Minibinder design against a YdcF family protein

The target was a YdcF family protein from Sulfobacillus harzensis, possibly a single domain of it. The site combined an exposed strand edge, the face of a neighbouring helix and a nonpolar patch near the N-terminus. All structures here were modelled, and every outcome reflects a computed assessment of the interface, not a measured affinity.

Target sequence: MDMIVILGGADLRARTDFGAHLFHDNLKALVLISGTPQETSTMTRWLTAHGVPDSRQMREAQSYSTWDNARHVGVLLRTMAADTVAVVTSSWHAPRAHAMFARVLRGNEVRLRFCPVPSRTTPWIALLEVLKTTVWLVHRI

Starting binder, 63 residues: MKFKPPKKAGYYALKVDPKTHKAVTENIAAKDPFDEIKDPENYVVFEVLENGQLIILSPPELN

Here is the predicted structure of the unmutated complex.
């Protein structure tokens, strides 16, 4: 595993904790955090507190949506020629995030493994995820 | 993965080949990468902090 990507958003502590766990199972990986300036500032502090060296941390702090995450991280993964990448996000969000990343990385050799963090799901969260996915698909058409 | 974070703190740019989508050259240290690059859409610009953390300053599609 070359890289561990942690997406900002809901369940920020749980996502960051899981990313740190993956790092300790893959000590040569780089940890890329992606989100808003506030989210990524919090995440880097938590990663450092969990023993992830600062020199193994990469910070992308210009993403305000999942589509931003996919575009910005996709450029980075492509540029670094990453081979195997774990993407950490909440379990209810993984399908939409996967679709967006797959679109950005279509035709690239990067192998993405989405690592869903267990999280509480409600019918409303699931409905909103379906709606947001549908809007994204139509808008890009 | 060929990418290895630079150890020296400073500003860097990494040129991207638009056909392969991979880095064309090794990291280029720069004092002011945004003034020194004429085609910024083809670069990933980043800073390496003194503690070794890497900060992404400009993804190509935002420039």
């Amino acid at each position: 595993m070359d890289m561990i990507v942690i997406l900002g958003g809901a369940d920020l502590r749980a996502r960051t904790d899981f990313g740190a766990h993956l790092f300790h199972d893959n000590l040569k990986a780089l940890v890329l955090i992606s989100g808003t300036p506030q989210e990524t500032s919090t995440m880097t502090r938590w990663l450092t507190a969990h023993g992830v060296p600062d020199s193994r941390q990469m910070r992308e702090a210009q993403s305000y949506s999942t589509w931003d995450n996919a575009r910005h991280v996709g450029v980075l993964l492509r540029t670094m020629a990453a081979d195997t990448v774990a993407v950490v996000t909440s379990s209810w969000h993984a399908p939409r995030a996967h679709a967006m990343f797959a679109r950005v990385l279509r035709g690239n050799e990067v192998r993405l493994r989405f690592c869903p963090v267990p999280s509480r799901t409600t019918p409303w969260i699931a409905l909103l995820e379906v709606l947001k996915t549908t809007v994204w698909l139509v808008h890009r058409i | 993965m060929k990418f290895k974070p630079p150890k020296k703190a400073g500003y860097y740019a990494l040129k991207v080949d638009p056909k392969t989508h991979k880095a064309v050259t090794e990291n280029i240290a720069a004092k002011d990468p945004f003034d020194e690059i004429k085609d910024p859409e083809n670069y990933v610009v980043f800073e390496v902090l003194e503690n070794g953390q890497l900060i992404i300053l400009s993804p190509p599609e935002l420039n």

The binder's third strand paired with target Q57 and R59, its N-terminus covered target L30 and M80, and a loop met target R78 and T79. Each round changed the working design, the best binder so far, which was replaced only when outperformed.

Round 1 made H21G, A23V, L54P and L57V. The backbones of H21 and A23 had bonded to target T79, L54 to target Q57 and R59, and L57 to target Q62. The predicted effect was strongly negative, with no reliable binding arrangement. Proline lacks a backbone NH and may have broken the strand pairing, though it was not tested alone.

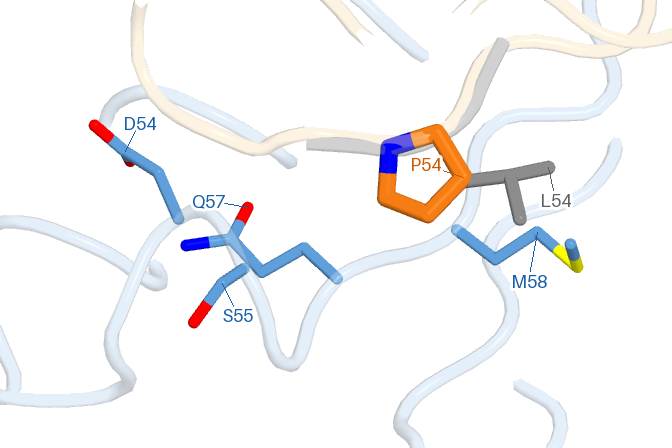
L54P beside target D54, S55, Q57 and M58, with the old side chain gray, the new one orange and target residues blue. Dashes in these pictures mark polar contacts in a single prediction; the text follows the consensus of the predictions, so the two can differ.

Round 2 tried L54I and L62Y. L54 had rested against target M58, while L62 only grazed target H72. The predicted effect was positive, and this became the working design. I54 kept the same contacts, Y62 reached target W67, R71, V75 and V104, and binder K2 and F3 gained backbone bonds to target M80. The larger ring probably filled unused surface, while isoleucine generally suits strands.

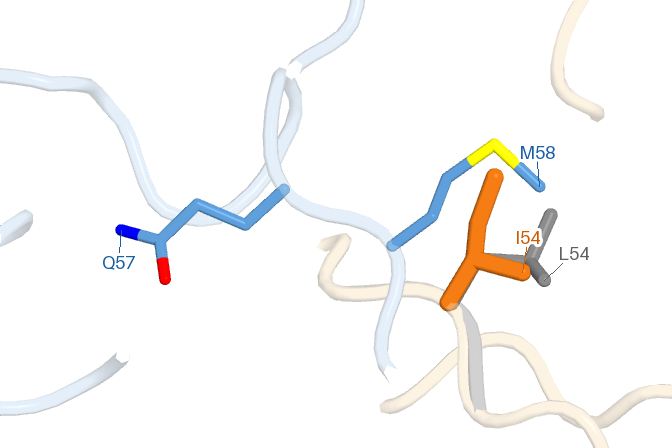
L54I with target Q57 and M58.

Round 3 combined F3Y, N51H and Y62F. F3 had touched target L30 and M80, N51 had hydrogen-bonded to target D54, and Y62 held its new patch. A large negative effect was predicted. Y3 lost L30, H51 lost the hydrogen bond, and F62 lost W67 and R71. Tyrosine's hydroxyl may suit the partly polar surroundings of position 62 better than those of position 3.

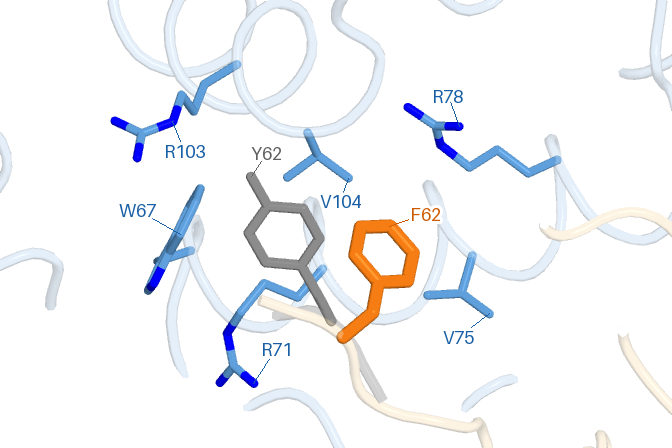
Y62F among target W67, R71, V75, R78, R103 and V104.

Round 4 introduced M1L, K19E, N51Y and E61Q. M1 had nestled among target D2, M3, L30, M80 and A82, and N51 bonded to target D54; K19 and E61 made little or no contact. The prediction was negative. L1 preserved the packing, but Y51 lost the hydrogen bond and binder H21 left target V75 and R78, either of which might have contributed.

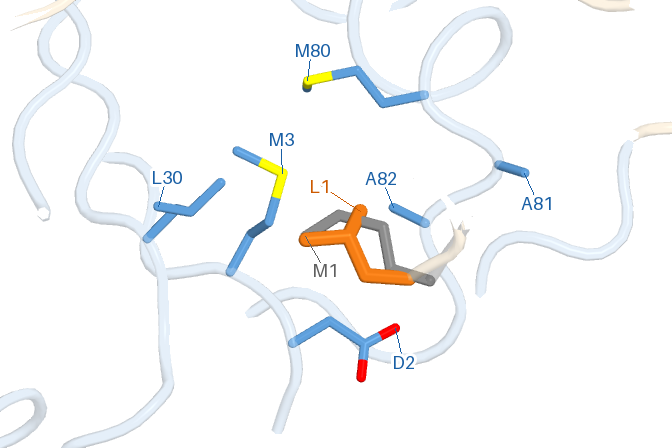
M1L with target D2, M3, L30, M80, A81 and A82.

In round 5 the changes were F3H, L14A and E61R. F3 had covered target L30 and M80, L14 touched target T79, and E61 brushed target V75. Their predicted effect was negative. H3 lost L30, and neither A14 nor R61 held a contact, suggesting that smaller or more polar side chains covered this surface less well.

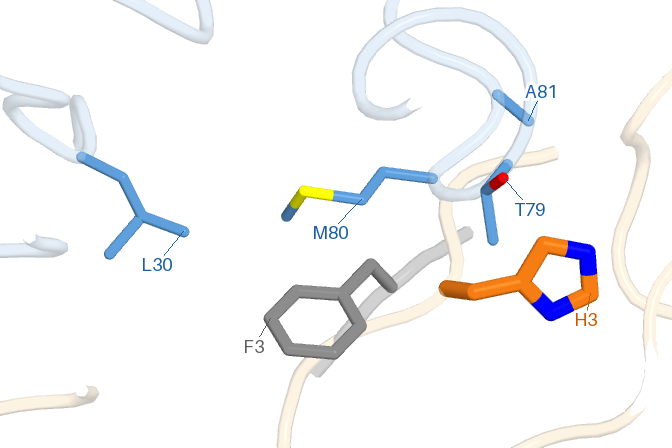
F3H near target L30, T79, M80 and A81.

Round 6 paired H21K with I54L. H21 had lain against target V75 and R78 and bonded through its backbone to target T79; I54 paired with the target strand. The predicted effect came out negative. L54 kept the pairing, but K21 disengaged, and the N-terminal backbone bonds to target M80 disappeared. Lysine may sit poorly beside the positively charged R78.

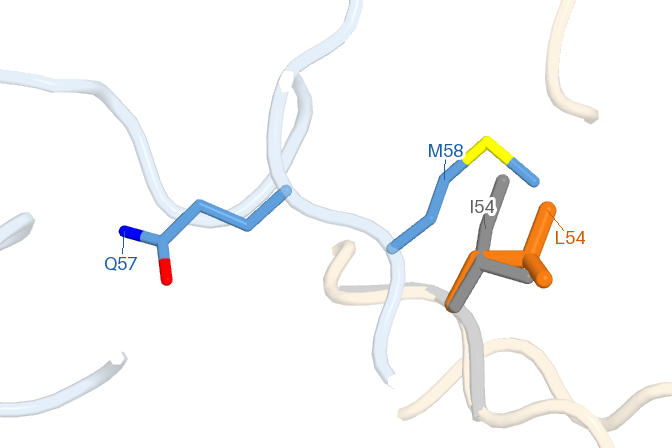
I54L beside target Q57 and M58.

Round 7 made P5D, G52E, L57F and P60L. P5 had touched target L30, G52 skimmed target D54 and S55, L57 bonded to target Q62, and P60 met target V75 and L76. The predicted effect was severely negative, and the model found no convincing complex. New acids near L30 and D54, or lost proline rigidity, were possible causes.

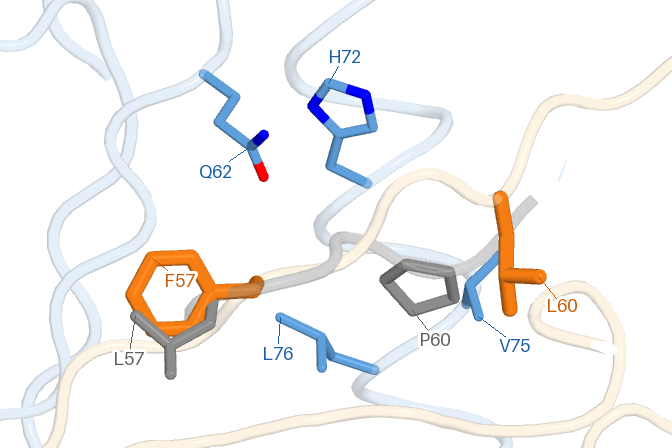
P60L and L57F with target Q62, H72, V75 and L76.

Round 8 tested Q53N and I54W. Q53 had hydrogen-bonded to target T44 and Q57, and I54 leaned on target M58. The prediction showed a large negative effect. N53 bonded to the backbone of target D54 and Q57 but lost T44. W54 retained the pairing, while binder F3 slipped off target L30. Shorter reach at 53 or extra bulk at 54 may have disturbed the fit.

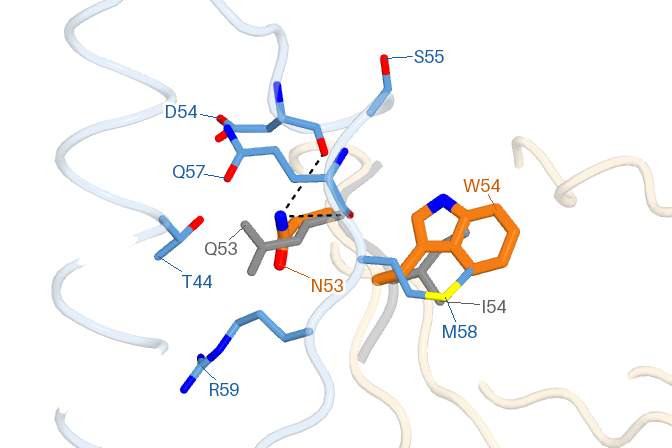
Q53N and I54W with target T44, D54, S55, Q57, M58 and R59.

Round 9 combined H21K and Q53S, replacing the ring against target V75 and R78 and the amide bonded to target T44 and Q57. The predicted effect was strongly negative. K21 again disengaged, and S53 merely touched target D54. The drop exceeded that of round 6, which also contained H21K, suggesting that glutamine's reach mattered.

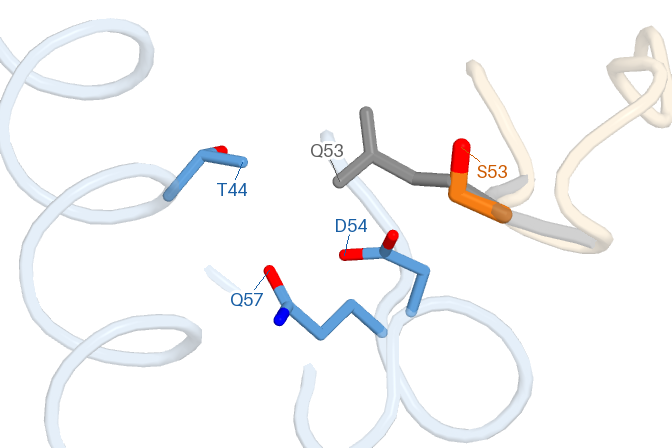
Q53S near target T44, D54 and Q57.

Round 10 brought P5I and N51R. P5 had contacted target L30, and N51 hydrogen-bonded to target D54. A large negative effect was predicted. I5 still touched L30 and R51 formed a salt bridge with D54, but binder K2, T20 and H21 lost contacts along the target helix. An exposed charge pair apparently could not offset that loosening.

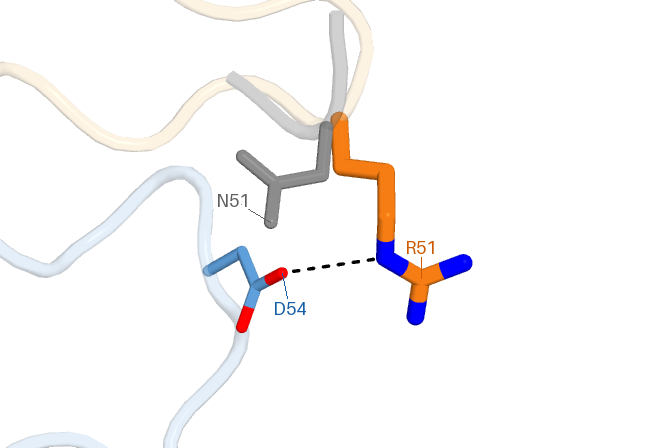
N51R beside target D54.

Round 11 made H21Q, G52K and I56D. H21 had engaged target V75, R78 and T79, G52 lay close to target D54 and S55, and I56 touched target R59, E60 and L76. The predicted effect was heavily negative, leaving no trustworthy placement. Aspartate between a leucine and a glutamate was a plausible cause, since it would bury charge beside a like charge.

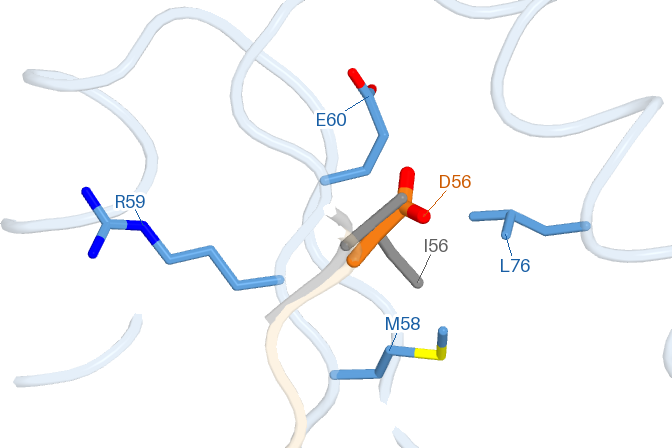
I56D with target M58, R59, E60 and L76.

Round 12 tried H21G and L57I. H21 had rested on target V75 and R78, and the L57 backbone bonded to target Q62. The prediction was negative. G21 held no contact, and I57 only brushed Q62. Removing the ring probably freed the loop from the helix.

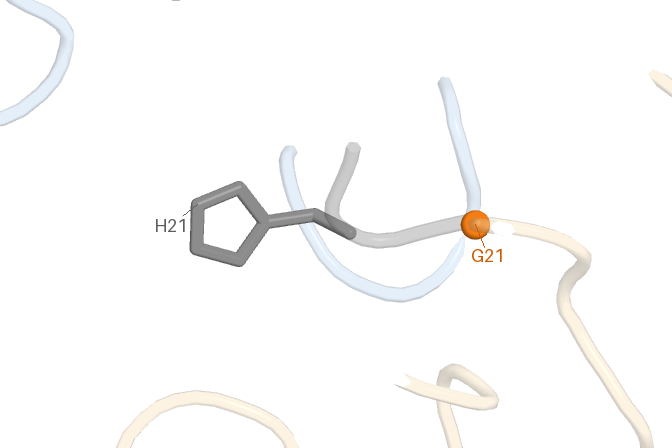
H21G with the old binder laid onto the new pose and no target residue close enough to draw.

Round 13 combined V16S, G52K and Y62E. V16 had touched target T79, G52 grazed target D54 and S55, and Y62 contacted target W67, R71, V75 and V104. The predicted effect was negative and large. The binder shifted: S16 still met T79 and K52 touched S55, but E62 lost the whole patch. Glutamate probably could not replace aromatic packing, even with R71 available.

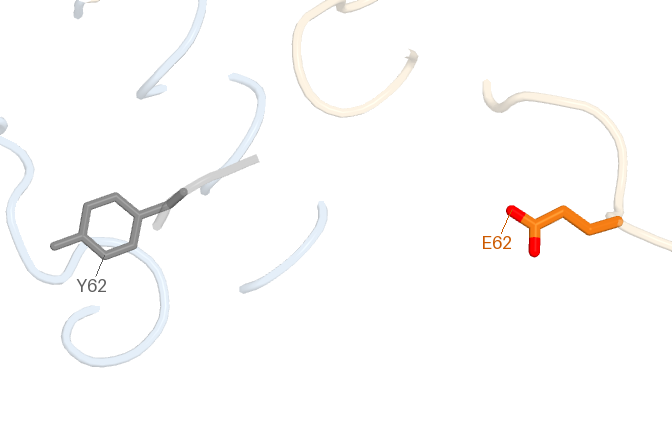
Y62E with the old binder laid onto the new pose and no target residue close enough to draw.

Round 14 introduced I56F, S58D and P59I. I56 had touched target R59, E60 and L76, S58 skimmed target Q62, and P59 met target Q62 and H72. The predicted effect was positive, and the changes were carried forward. F56 kept its backbone bond and contacted target L32, M58 and L76, I59 covered target H72, V75 and L76, and D58 stayed peripheral. Fuller nonpolar packing between strand and helix was the likely benefit.

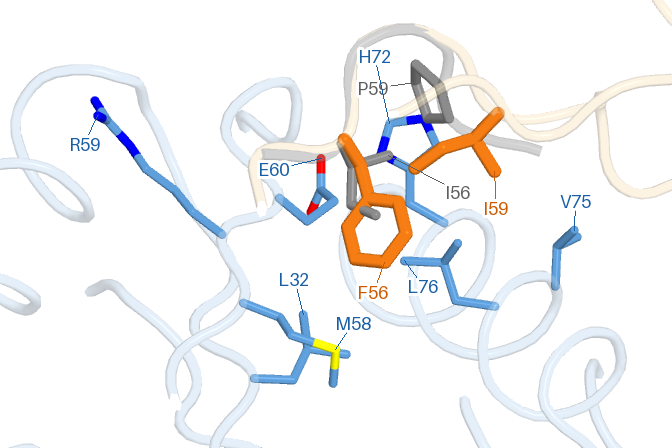
I56F and P59I with target L32, M58, R59, E60, H72, V75 and L76.

Round 15 tested H21F and A29P. H21 had engaged target V75, R78 and T79, whereas A29 had no lasting contact. The predicted effect was neutral, so the working design stood. F21 reproduced the histidine's contacts and P29 made none, suggesting that either ring could serve at 21.

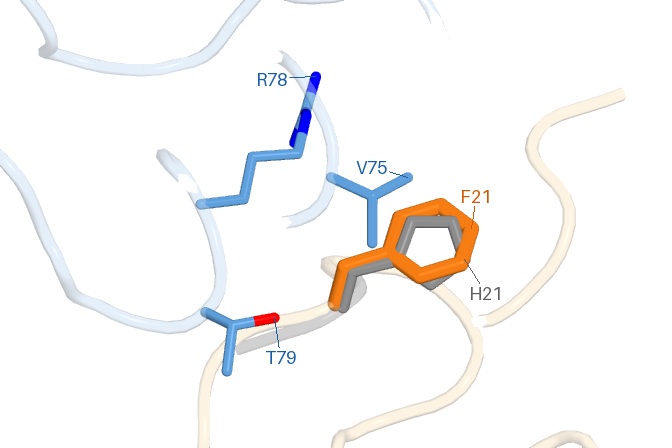
H21F against target V75, R78 and T79.

Round 16 made P18R, H21F, A29P and A30V. Of the old residues, only H21 steadily touched the target, at V75, R78 and T79. The prediction was positive, and all four entered the working design. F21 kept those contacts, and binder K22 gained a salt bridge to target E109. Comparison with round 15 pointed to P18R, A30V or both, perhaps through loop shape, since neither held a target contact.

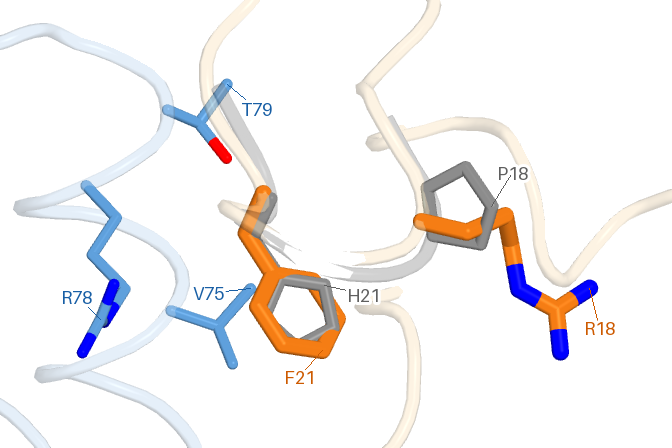
H21F and P18R, with target V75, R78 and T79.

Round 17 tried K2Y, F3A and I54V. The K2 backbone had bonded to target M80, F3 covered target L30 and M80, and I54 touched target M58. The predicted effect was sharply negative. V54 retained its contacts, but Y2 and A3 hardly reached the target, and binder M1 lost target D2, M3 and L30. Removing the ring probably helped unseat the N-terminus.

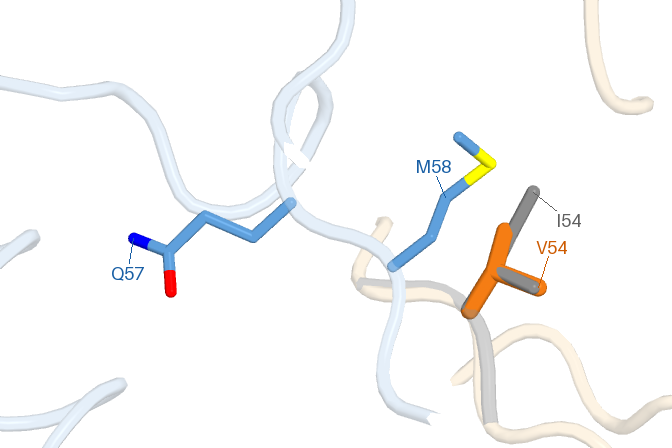
I54V beside target Q57 and M58.

Round 18 paired F21L with F56M. F21 had touched target V75 and R78, and F56 target L32, M58 and L76. A negative effect was predicted. L21 lost V75, and M56 traded L32 and M58 for target R59 and E60, much like the earlier isoleucine. Aliphatic chains seemed to fill these places less well than rings.

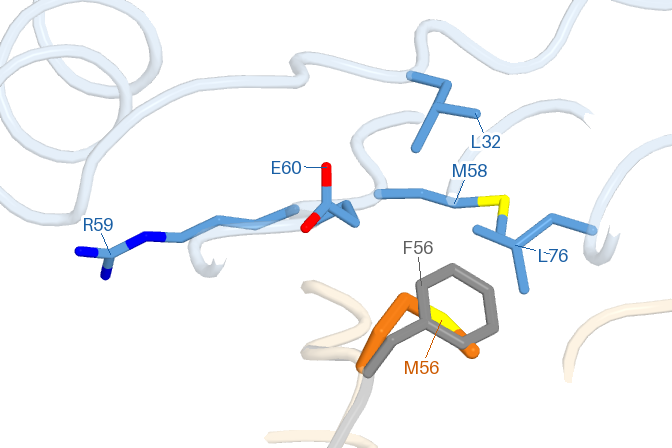
F56M with target L32, M58, R59, E60 and L76.

Round 19 made F21G and V44I. F21 had lain on target V75 and R78, and V44 on target L76 and T79. The predicted effect was negative. G21 kept only its backbone bonds to T79, while I44 additionally reached V75, apparently too little to make up for the missing ring.

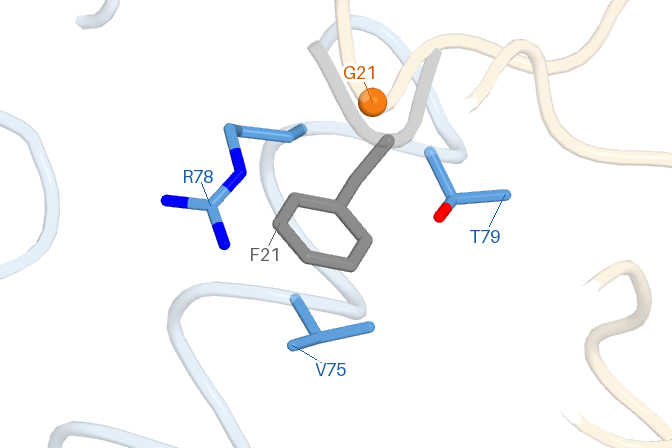
F21G near target V75, R78 and T79.

The best design came from round 16. It carried P18R, H21F, A29P, A30V, L54I, I56F, S58D, P59I and L62Y, with a confidently modelled interface predicted to be far better than the starting one.

Final binder: MKFKPPKKAGYYALKVDRKTFKAVTENIPVKDPFDEIKDPENYVVFEVLENGQIIFLDIPEYN

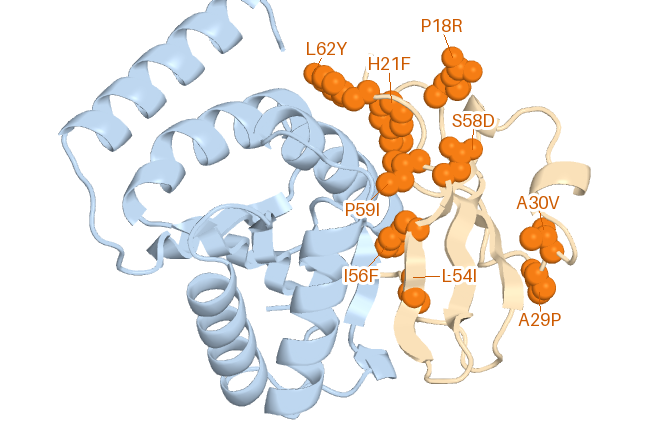
The final complex, with the target pale blue, the binder pale orange and side chains differing from the start as orange spheres.

Because changes came in groups, individual preferences remain inferences. The predictions favor a binder strand paired with target Q57 and R59, with glutamine at 53 reaching target T44, isoleucine at 54 against target M58, and phenylalanine at 56 contacting target L32, M58 and L76. Along the target helix they favor isoleucine at 59 over H72, V75 and L76, tyrosine at 62 against W67, R71 and V104, and histidine or phenylalanine at 21 against V75 and R78. Binder M1, F3 and P5 should keep covering target L30, and binder L14, V16 and V44 should stay against target T79. The predictions argue against proline within the pairing strand, acids at 56 or 62, lysine or glycine at 21, shorter side chains at 3 or 53, and trading nonpolar packing for an exposed salt bridge.